The target is the regulatory protein LuxR from Rhizobiaceae: MVDLSPVELSLFDAIAKRLFWKLLELTDPEIMAELVSRVEVQMTRREMEALHYLADGMTSNDIGKVLDISSHTVDWYMNGIQEKLKAKNRHHVVALAFRLGLIS

The starting antibody Fv, with heavy (HC) and light (LC) chains each numbered sequentially: VH: QVQLVQSGAEVKKPGSSVKVSCKASGYTFDDYNINWVRQAPGQGLEWMGRILRLIDLADYNGKFKGRVTITADKSTSTAYMELSSLRSEDTAVYYCARIDKDNEGFDYWGQGTLVTVSS VL: DIVMTQTPLSLPVTPGEPASISCRSSKSLLESFGITLLYWYLQKPGQSPQLLIYQASNRASGVPDRFSGSGSGTDFTLKISRVEAEDVGVYYCAQSLEYPITFGGGTKVEIK

Predicted structure:
């Protein structure tokens, strides 16, 4: 088992969840378990609700209708989620959310 | 302008049911949810539940556990709240309310419907 | 459920004088990006509730500037700089952070 360095953890945080799965296949499992434990994802209730509907294929406008918020506010939440997950776009947000077990 | 108009006052016996209507106008009915809030005499406000109009799904306060059914009829732009197994403590004014998407508060309220439960 | 505690229960006022109402939540009402999901409503005698303050400090449309909200986290205050006769009624704070939406017990403002 090889410990993953702080630099490798930083790269993991850079939206490298797909890379994390590849690293898990190629590197020491104990290092990968430590990486997973160091990734902190703090999702608010509204962020989790918005993410749920995004994964169901809803637009920002539709999500706003369900949540009683403006589509601009939905976009604000989506940008925050993208930053938290280091995602490149909304499709990547959904993919990372499934991989992390935030949604099912 | 946005307007919510509720059905008239009702007097009911314990153990029966009541169904209150809320007719919406001045906006696209399916674009906004309808919430139900009640107020017993001399008491505060209590959220009962809502109907999520886009997905036609009701979300309830667990305090009422199976006694409340919230529905909507798109063709008449009307939401309904039905409360079953009525008790004297269910005597209250029942309001429908809608959230404004910009301030996210209950900016629109129906006039209220008094339901009196007495033997 | 988030418990909302209001004080005082009753607030007799003389017209022209200030009034202050306190609301405390059992949990922080701060949401993402500094949004605080705390609301103030006024129920005038015989009327439905009306929105006064949204997101802790913003006045709803048509609400006079003598009403102001402040606070963050768990402690919130509604102030009326100069009470007018039309301001009588019961004031409620409410949270919209979590369902069920919950209200404070109310503060009755009345002319003494």
């Amino acid at each position: 088992m090889v410990d993953l360095s702080p630099v490798e953890l930083s790269l993991f945080d850079a939206i490298a969840k797909r890379l994390f799965w590849k690293l898990l296949e190629l590197t020491d499992p104990e290092i990968m378990a430590e990486l997973v434990s160091r990734v902190e994802v703090q999702m608010t209730r509204r962020e989790m609700e918005a993410l749920h509907y995004l994964a169901d294929g809803m637009t920002s406008n539709d999500i706003g209708k369900v949540l009683d918020i403006s589509s601009h506010t939905v976009d604000w939440y989506m940008n925050g989620i993208q930053e938290k997950l280091k995602a490149k776009n909304r499709h990547h947000v959904v993919a990372l959310a499934f991989r992390l077990g935030l949604i099912s | 302008q946005v307007q919510l108009v509720q059905s008239g006052a009702e007097v009911k016996k314990p153990g029966s049911s009541v169904k209150v209507s809320c007719k919406a106008s001045g906006y696209t009915f399916d674009d906004y949810n309808i919430n139900w809030v009640r107020q017993a005499p001399g008491q505060g406000l209590e959220w009962m539940g809502r109907i999520l109009r886009l997905i036609d799904l009701a979300d309830y306060n667990g305090k009422f556990k199976g006694r409340v059914t919230i529905t909507a009829d798109k063709s008449t732009s009307t939401a309904y709240m039905e409360l079953s197994s009525l008790r004297s403590e269910d005597t209250a004014v029942y309001y429908c309310a809608r959230i404004d998407k910009d301030n996210e508060g209950f900016d629109y309220w129906g006039q209220g419907t008094l339901v009196t439960v007495s033997s | 459920d988030i418990v909302m505690t209001q004080t005082p229960l009753s607030l007799p006022v003389t017209p022209g004088e200030p009034a202050s109402i306190s609301c405390r939540s059992s949990k922080s009402l701060l949401e993402s990006f500094g949004i605080t999901l705390l609301y103030w409503y006024l129920q005038k005698p015989g009327q439905s509730p009306q929105l006064l303050i949204y997101q802790a400090s913003n006045r709803a449309s048509g609400v006079p500037d003598r009403f102001s909200g402040s606070g963050s986290g768990t402690d919130f205050t509604l102030k009326i700089s100069r009470v007018e006769a039309e301001d009588v009624g019961v004031y409620y704070c409410a949270q919209s952070l979590e369902y069920p939406i919950t209200f404070g017990g109310g503060t009755k403002v009345e002319i003494k």

All structures and outcomes here come from comparing computer predictions, not from measurements.

Trial 1 pairs HC D31L with LC Y99I. HC D31 forms a salt bridge with the target's K65, while LC Y99 only grazes R45 (residues without a chain label are the target's). With these swaps in place, predicted binding is far worse than for the starting design, our reference. No reliable pose emerges, but leucine cannot replace the charge facing K65, a likely cost.

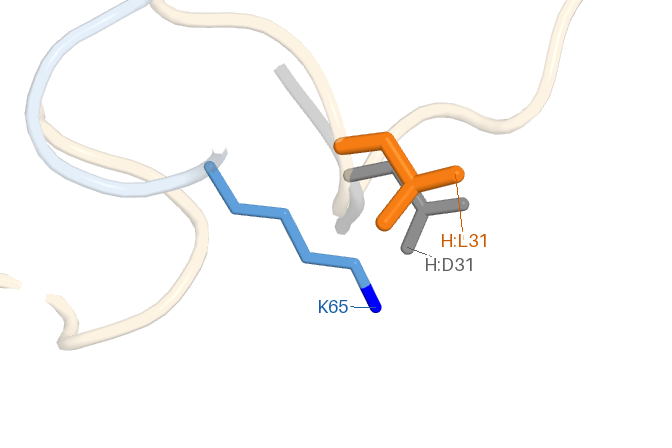
HC D31L by target K65, overlaid on the reference pose, with the old side chain gray, the new orange and target residues blue. Here and below, any dashes link polar atoms that lie close in one sampled model; only those that persist from model to model count as bonds in the text.

Trial 2 makes HC L54G and HC D102N. The leucine rests against M58, D62, K65 and V66; the aspartate brushes S70. The predicted consequence is much weaker binding. The complex cannot be placed with confidence, plausibly because glycine leaves that patch uncovered.

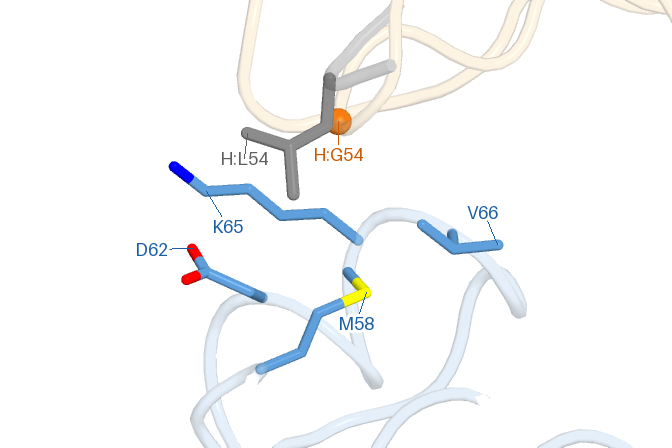
HC L54G with target M58, D62, K65 and V66.

Trial 3 tries HC I55L, where isoleucine touches Y53 and V66, and HC I99L, where it touches D68. Modelled binding under these swaps is severely impaired, with no dependable pose. Both keep size and hydrophobicity, so side-chain shape probably matters at one site at least.

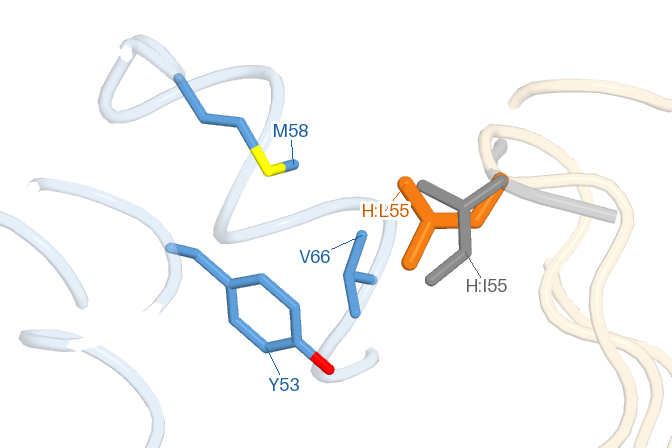
HC I55L with target Y53, M58 and V66.

Trial 4 combines HC N33E and HC D100H. The asparagine hydrogen-bonds to D68 and the V66 backbone; the aspartate hardly reaches D68. With this pair, the target is predicted to be held far less well. The pose is uncertain, but glutamate lacks asparagine's hydrogen-bond donor and may repel D68.

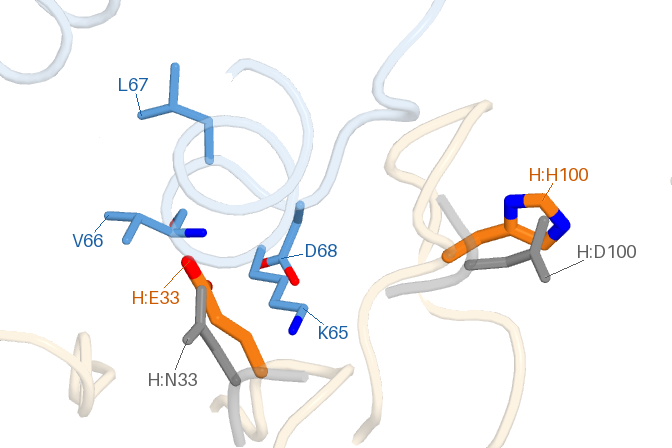
HC N33E and HC D100H overlaid on the reference pose near target V66 and D68.

Trial 5 brings HC D100S, at the fringe of D68, and HC E104S, whose glutamate bridges to R46 and leans on I69. In the prediction, binding falls sharply and no clear pose forms. Losing the salt bridge is a reasonable suspect, though the swaps are not tested separately.

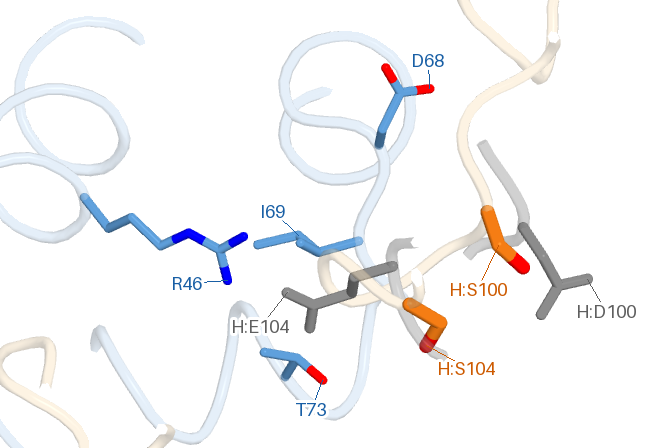
HC E104S and HC D100S overlaid on the reference pose near target R46, D68 and I69.

Trial 6 changes two neighbours of D68: HC N33D replaces a hydrogen-bond partner and HC I99R a packing partner. Computed binding is greatly impaired, leaving the pose unresolved. Like glutamate, aspartate may repel D68, and arginine may be too long despite its complementary charge.

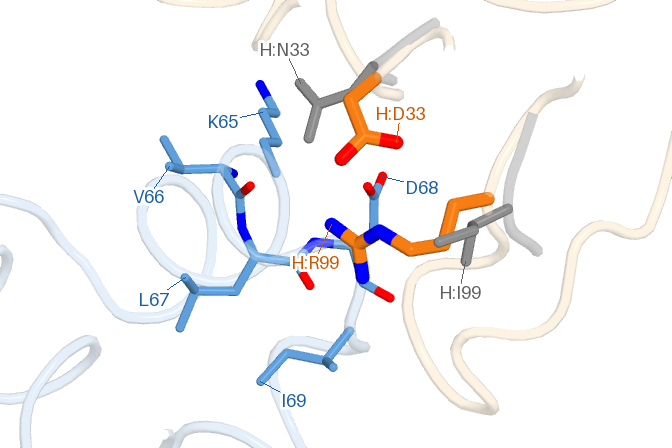
HC N33D and HC I99R overlaid on the reference pose near target V66 and D68.

Trial 7 introduces LC L37W and LC S96W. The leucine lies against R46, which the serine just skims. With both tryptophans in place, predicted binding is worse than the reference's. LC W37 touches R46, I69 and T73 and hydrogen-bonds to Y77, while LC W96 meets D68 and bonds to R46 through its backbone. HC R50 gains a salt bridge to D68, but HC E104 trades its R46 bridge for bonds to S70, and HC K101 lets go of I69 and S70. The added bulk seems to displace more valuable interactions than it creates.

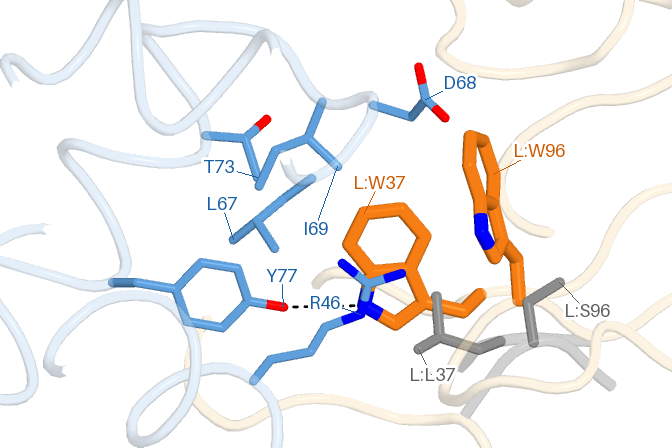
LC L37W and LC S96W with target R46, D68, I69, T73 and Y77.

Trial 8 joins HC I99R, replacing the isoleucine against D68, with LC Y99Q, at the edge of R45. The expected result is far weaker binding, without a trustworthy pose. Arginine may again fit poorly, though the second swap clouds the reading.

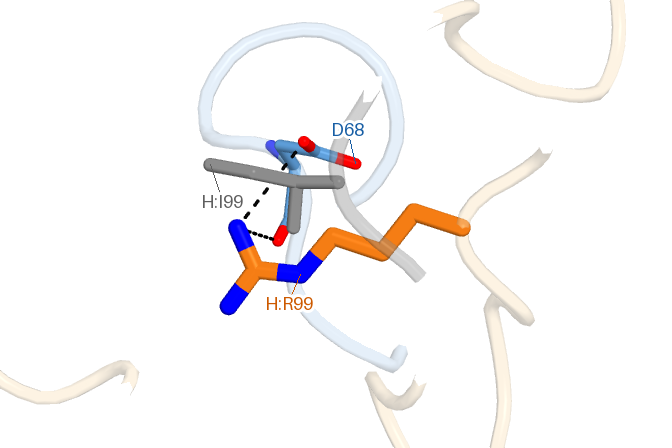
HC I99R with target D68.

Trial 9 makes HC Y32L and HC L52G. The tyrosine has no consistent target contact, and the leucine only grazes Y53 and V66. Predicted binding is heavily impaired, and the pose is unsettled. Direct contacts don't explain this; perhaps these residues support their loops.

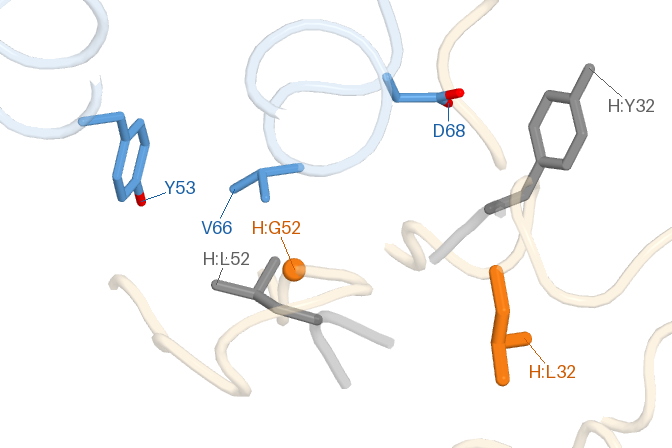
HC L52G and HC Y32L with target Y53, V66 and D68.

Trial 10 pairs LC F33I with LC L97F. The phenylalanine sits against W76 and Y77, and the leucine brushes R45. With these swaps, the target is predicted to be engaged better, and this becomes the reference. LC I33 keeps both aromatic neighbours, the LC F97 backbone hydrogen-bonds to R45, and LC Y99 replaces LC E98 in packing against R45. A better fit around that arginine may explain the gain, but neither swap can claim it alone.

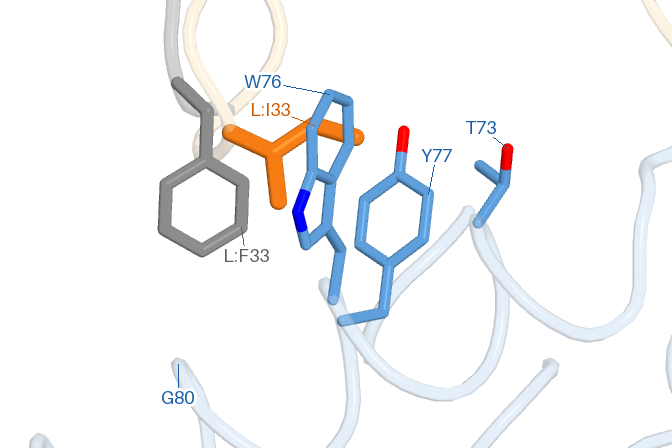
LC F33I with target W76 and Y77.

Trial 11 tries HC R50S and LC S32R. The arginine lightly touches V66 and D68; the serine hydrogen-bonds to E47. The computed consequence is a steep loss of binding. There is no credible pose to inspect, but the spot beside E47 may suit a small donor better than a long cation.

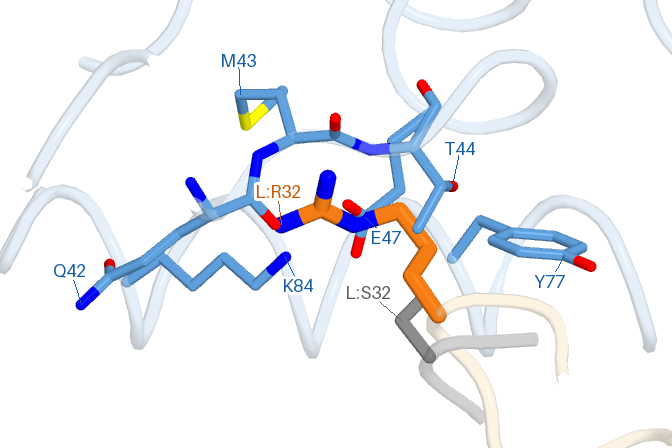
LC S32R overlaid on the reference pose near target T44, E47 and Y77.

Trial 12 combines HC I99L and HC K101H. Both old residues touch D68, and the lysine also meets I69 and bonds backbone to backbone with S70. Predicted binding is roughly preserved, and the reference stays. Those contacts survive and the histidine adds a hydrogen bond to D68, perhaps offset by LC E31 and LC S32 losing theirs to T44 and E47. Leucine's acceptance here hints that HC I55L was the costlier swap in trial 3.

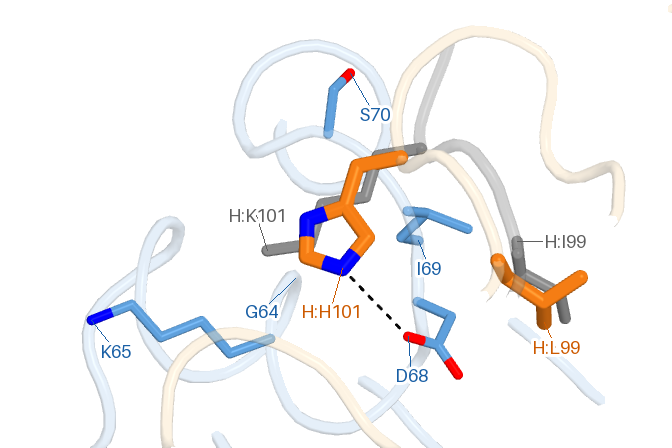
HC K101H and HC I99L with target D68, I69 and S70.

Trial 13 makes HC L57K and LC I101Y, at positions with no stable target contact. With both in place, modelled binding is better, giving a new reference. The lysine still has no steady partner and the new tyrosine merely skims R45, but LC Y99 now touches and hydrogen-bonds to E49. The benefit may be indirect, through positioning of that loop.

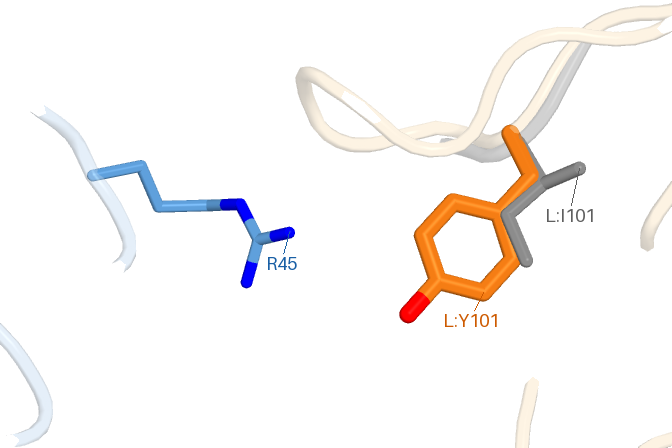
LC I101Y with target R45.

Trial 14 brings HC D31E and HC I55W. In the reference, the aspartate packs against and bridges to K65, and the isoleucine touches Y53. Binding is predicted to worsen greatly. Glutamate keeps the bridge but not the packing, while tryptophan spreads over Y53, M58 and V66. Other contacts form nearby, yet HC N33 loses its bond to the V66 backbone and LC Y99 its bond to E49. The large ring may shift the antibody out of register.

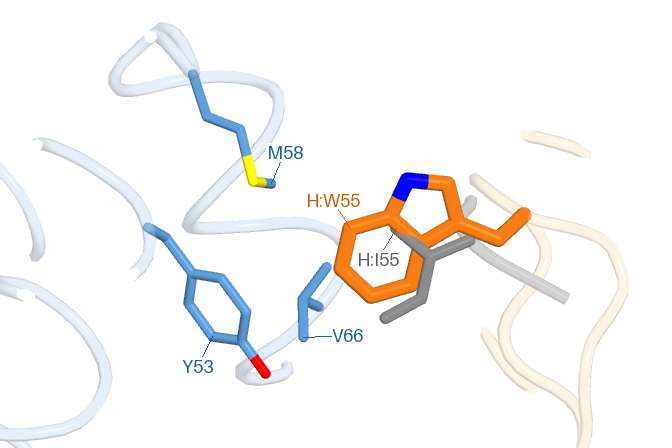
HC I55W with target Y53, M58 and V66.

Trial 15 tries HC L54V, where leucine covers D62, K65 and V66, and HC I99Q, where isoleucine meets D68. Computed binding is badly impaired, with no convincing pose. Valine may be too short, or glutamine too polar for a packing role.

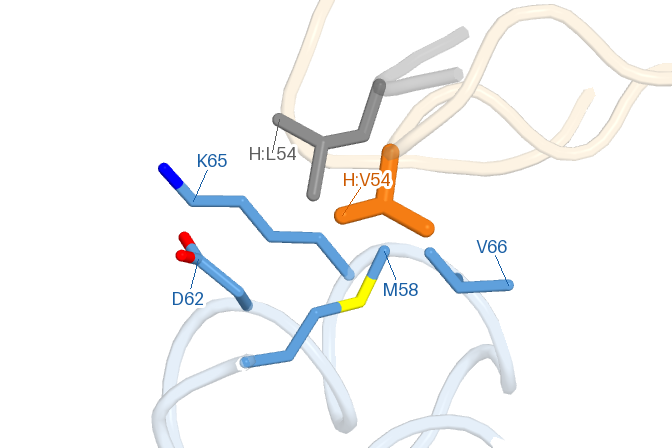
HC L54V overlaid on the reference pose near target D62, K65 and V66.

Trial 16 pairs HC E104D with LC I33T. The glutamate bridges to R46 and touches I69; the isoleucine lies against W76 and Y77. With these swaps, predicted binding is worse than the reference's. Aspartate keeps the bridge but misses I69, and threonine keeps both aromatic contacts. LC I35 picks up W76, while LC E31 loses R46. Shorter reach and a less hydrophobic surface could both contribute.

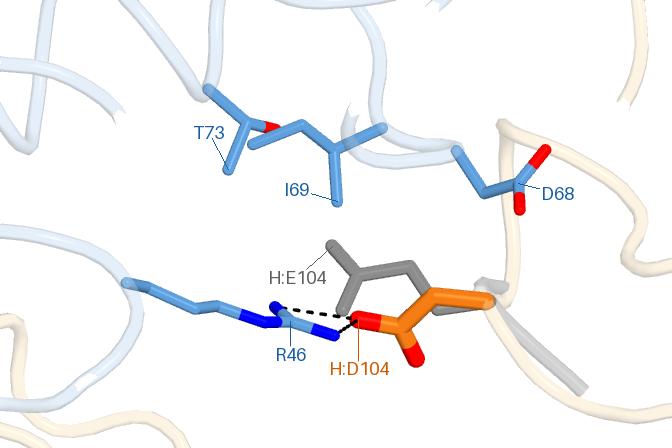
HC E104D with target R46 and I69.

The best design comes from trial 13 and is predicted to bind far better than the start. It carries LC F33I, LC L97F, LC I101Y and HC L57K: VH: QVQLVQSGAEVKKPGSSVKVSCKASGYTFDDYNINWVRQAPGQGLEWMGRILRLIDKADYNGKFKGRVTITADKSTSTAYMELSSLRSEDTAVYYCARIDKDNEGFDYWGQGTLVTVSS VL: DIVMTQTPLSLPVTPGEPASISCRSSKSLLESIGITLLYWYLQKPGQSPQLLIYQASNRASGVPDRFSGSGSGTDFTLKISRVEAEDVGVYYCAQSFEYPYTFGGGTKVEIK

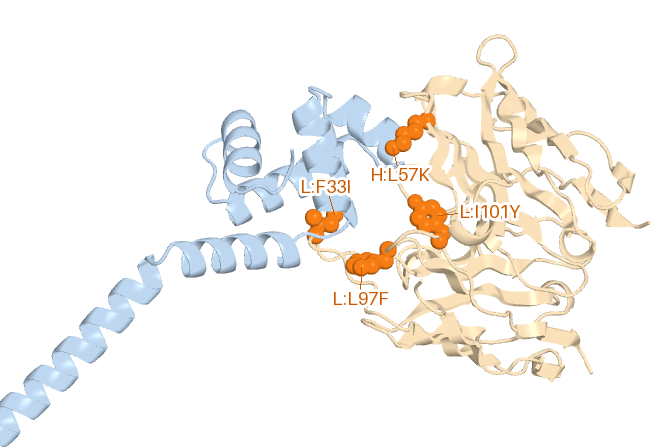
The final complex, with the target pale blue, the binder pale orange and side chains changed from the start as orange spheres.

What does this target want? Since every swap came with a partner, the lessons for single positions are inferences. On the heavy chain, the predictions favor acids facing the target's bases: HC D31 at K65, and HC E104 at R46, long enough to reach I69 too. Around D68, they favor a neutral donor at HC N33, a positive charge at HC R50 and an aliphatic side chain at HC I99, with the HC K101 backbone holding S70. Medium-sized hydrophobes suit HC L54 and HC I55, over V66 and Y53.

On the light chain, they favor polar LC E31 by T44 and Y77, small LC S32 by E47, and hydrophobic LC I33 and LC L37 against W76 and R46, respectively. Both predicted gains come with new contacts between the loop around LC Y99 and R45 or E49, making it a promising place to refine. The predictions argue against acids at HC position 33, arginine or glutamine at HC position 99, trimming HC L54 or HC E104, and crowding the interface with tryptophans whose extra contacts may cost existing hydrogen bonds and salt bridges.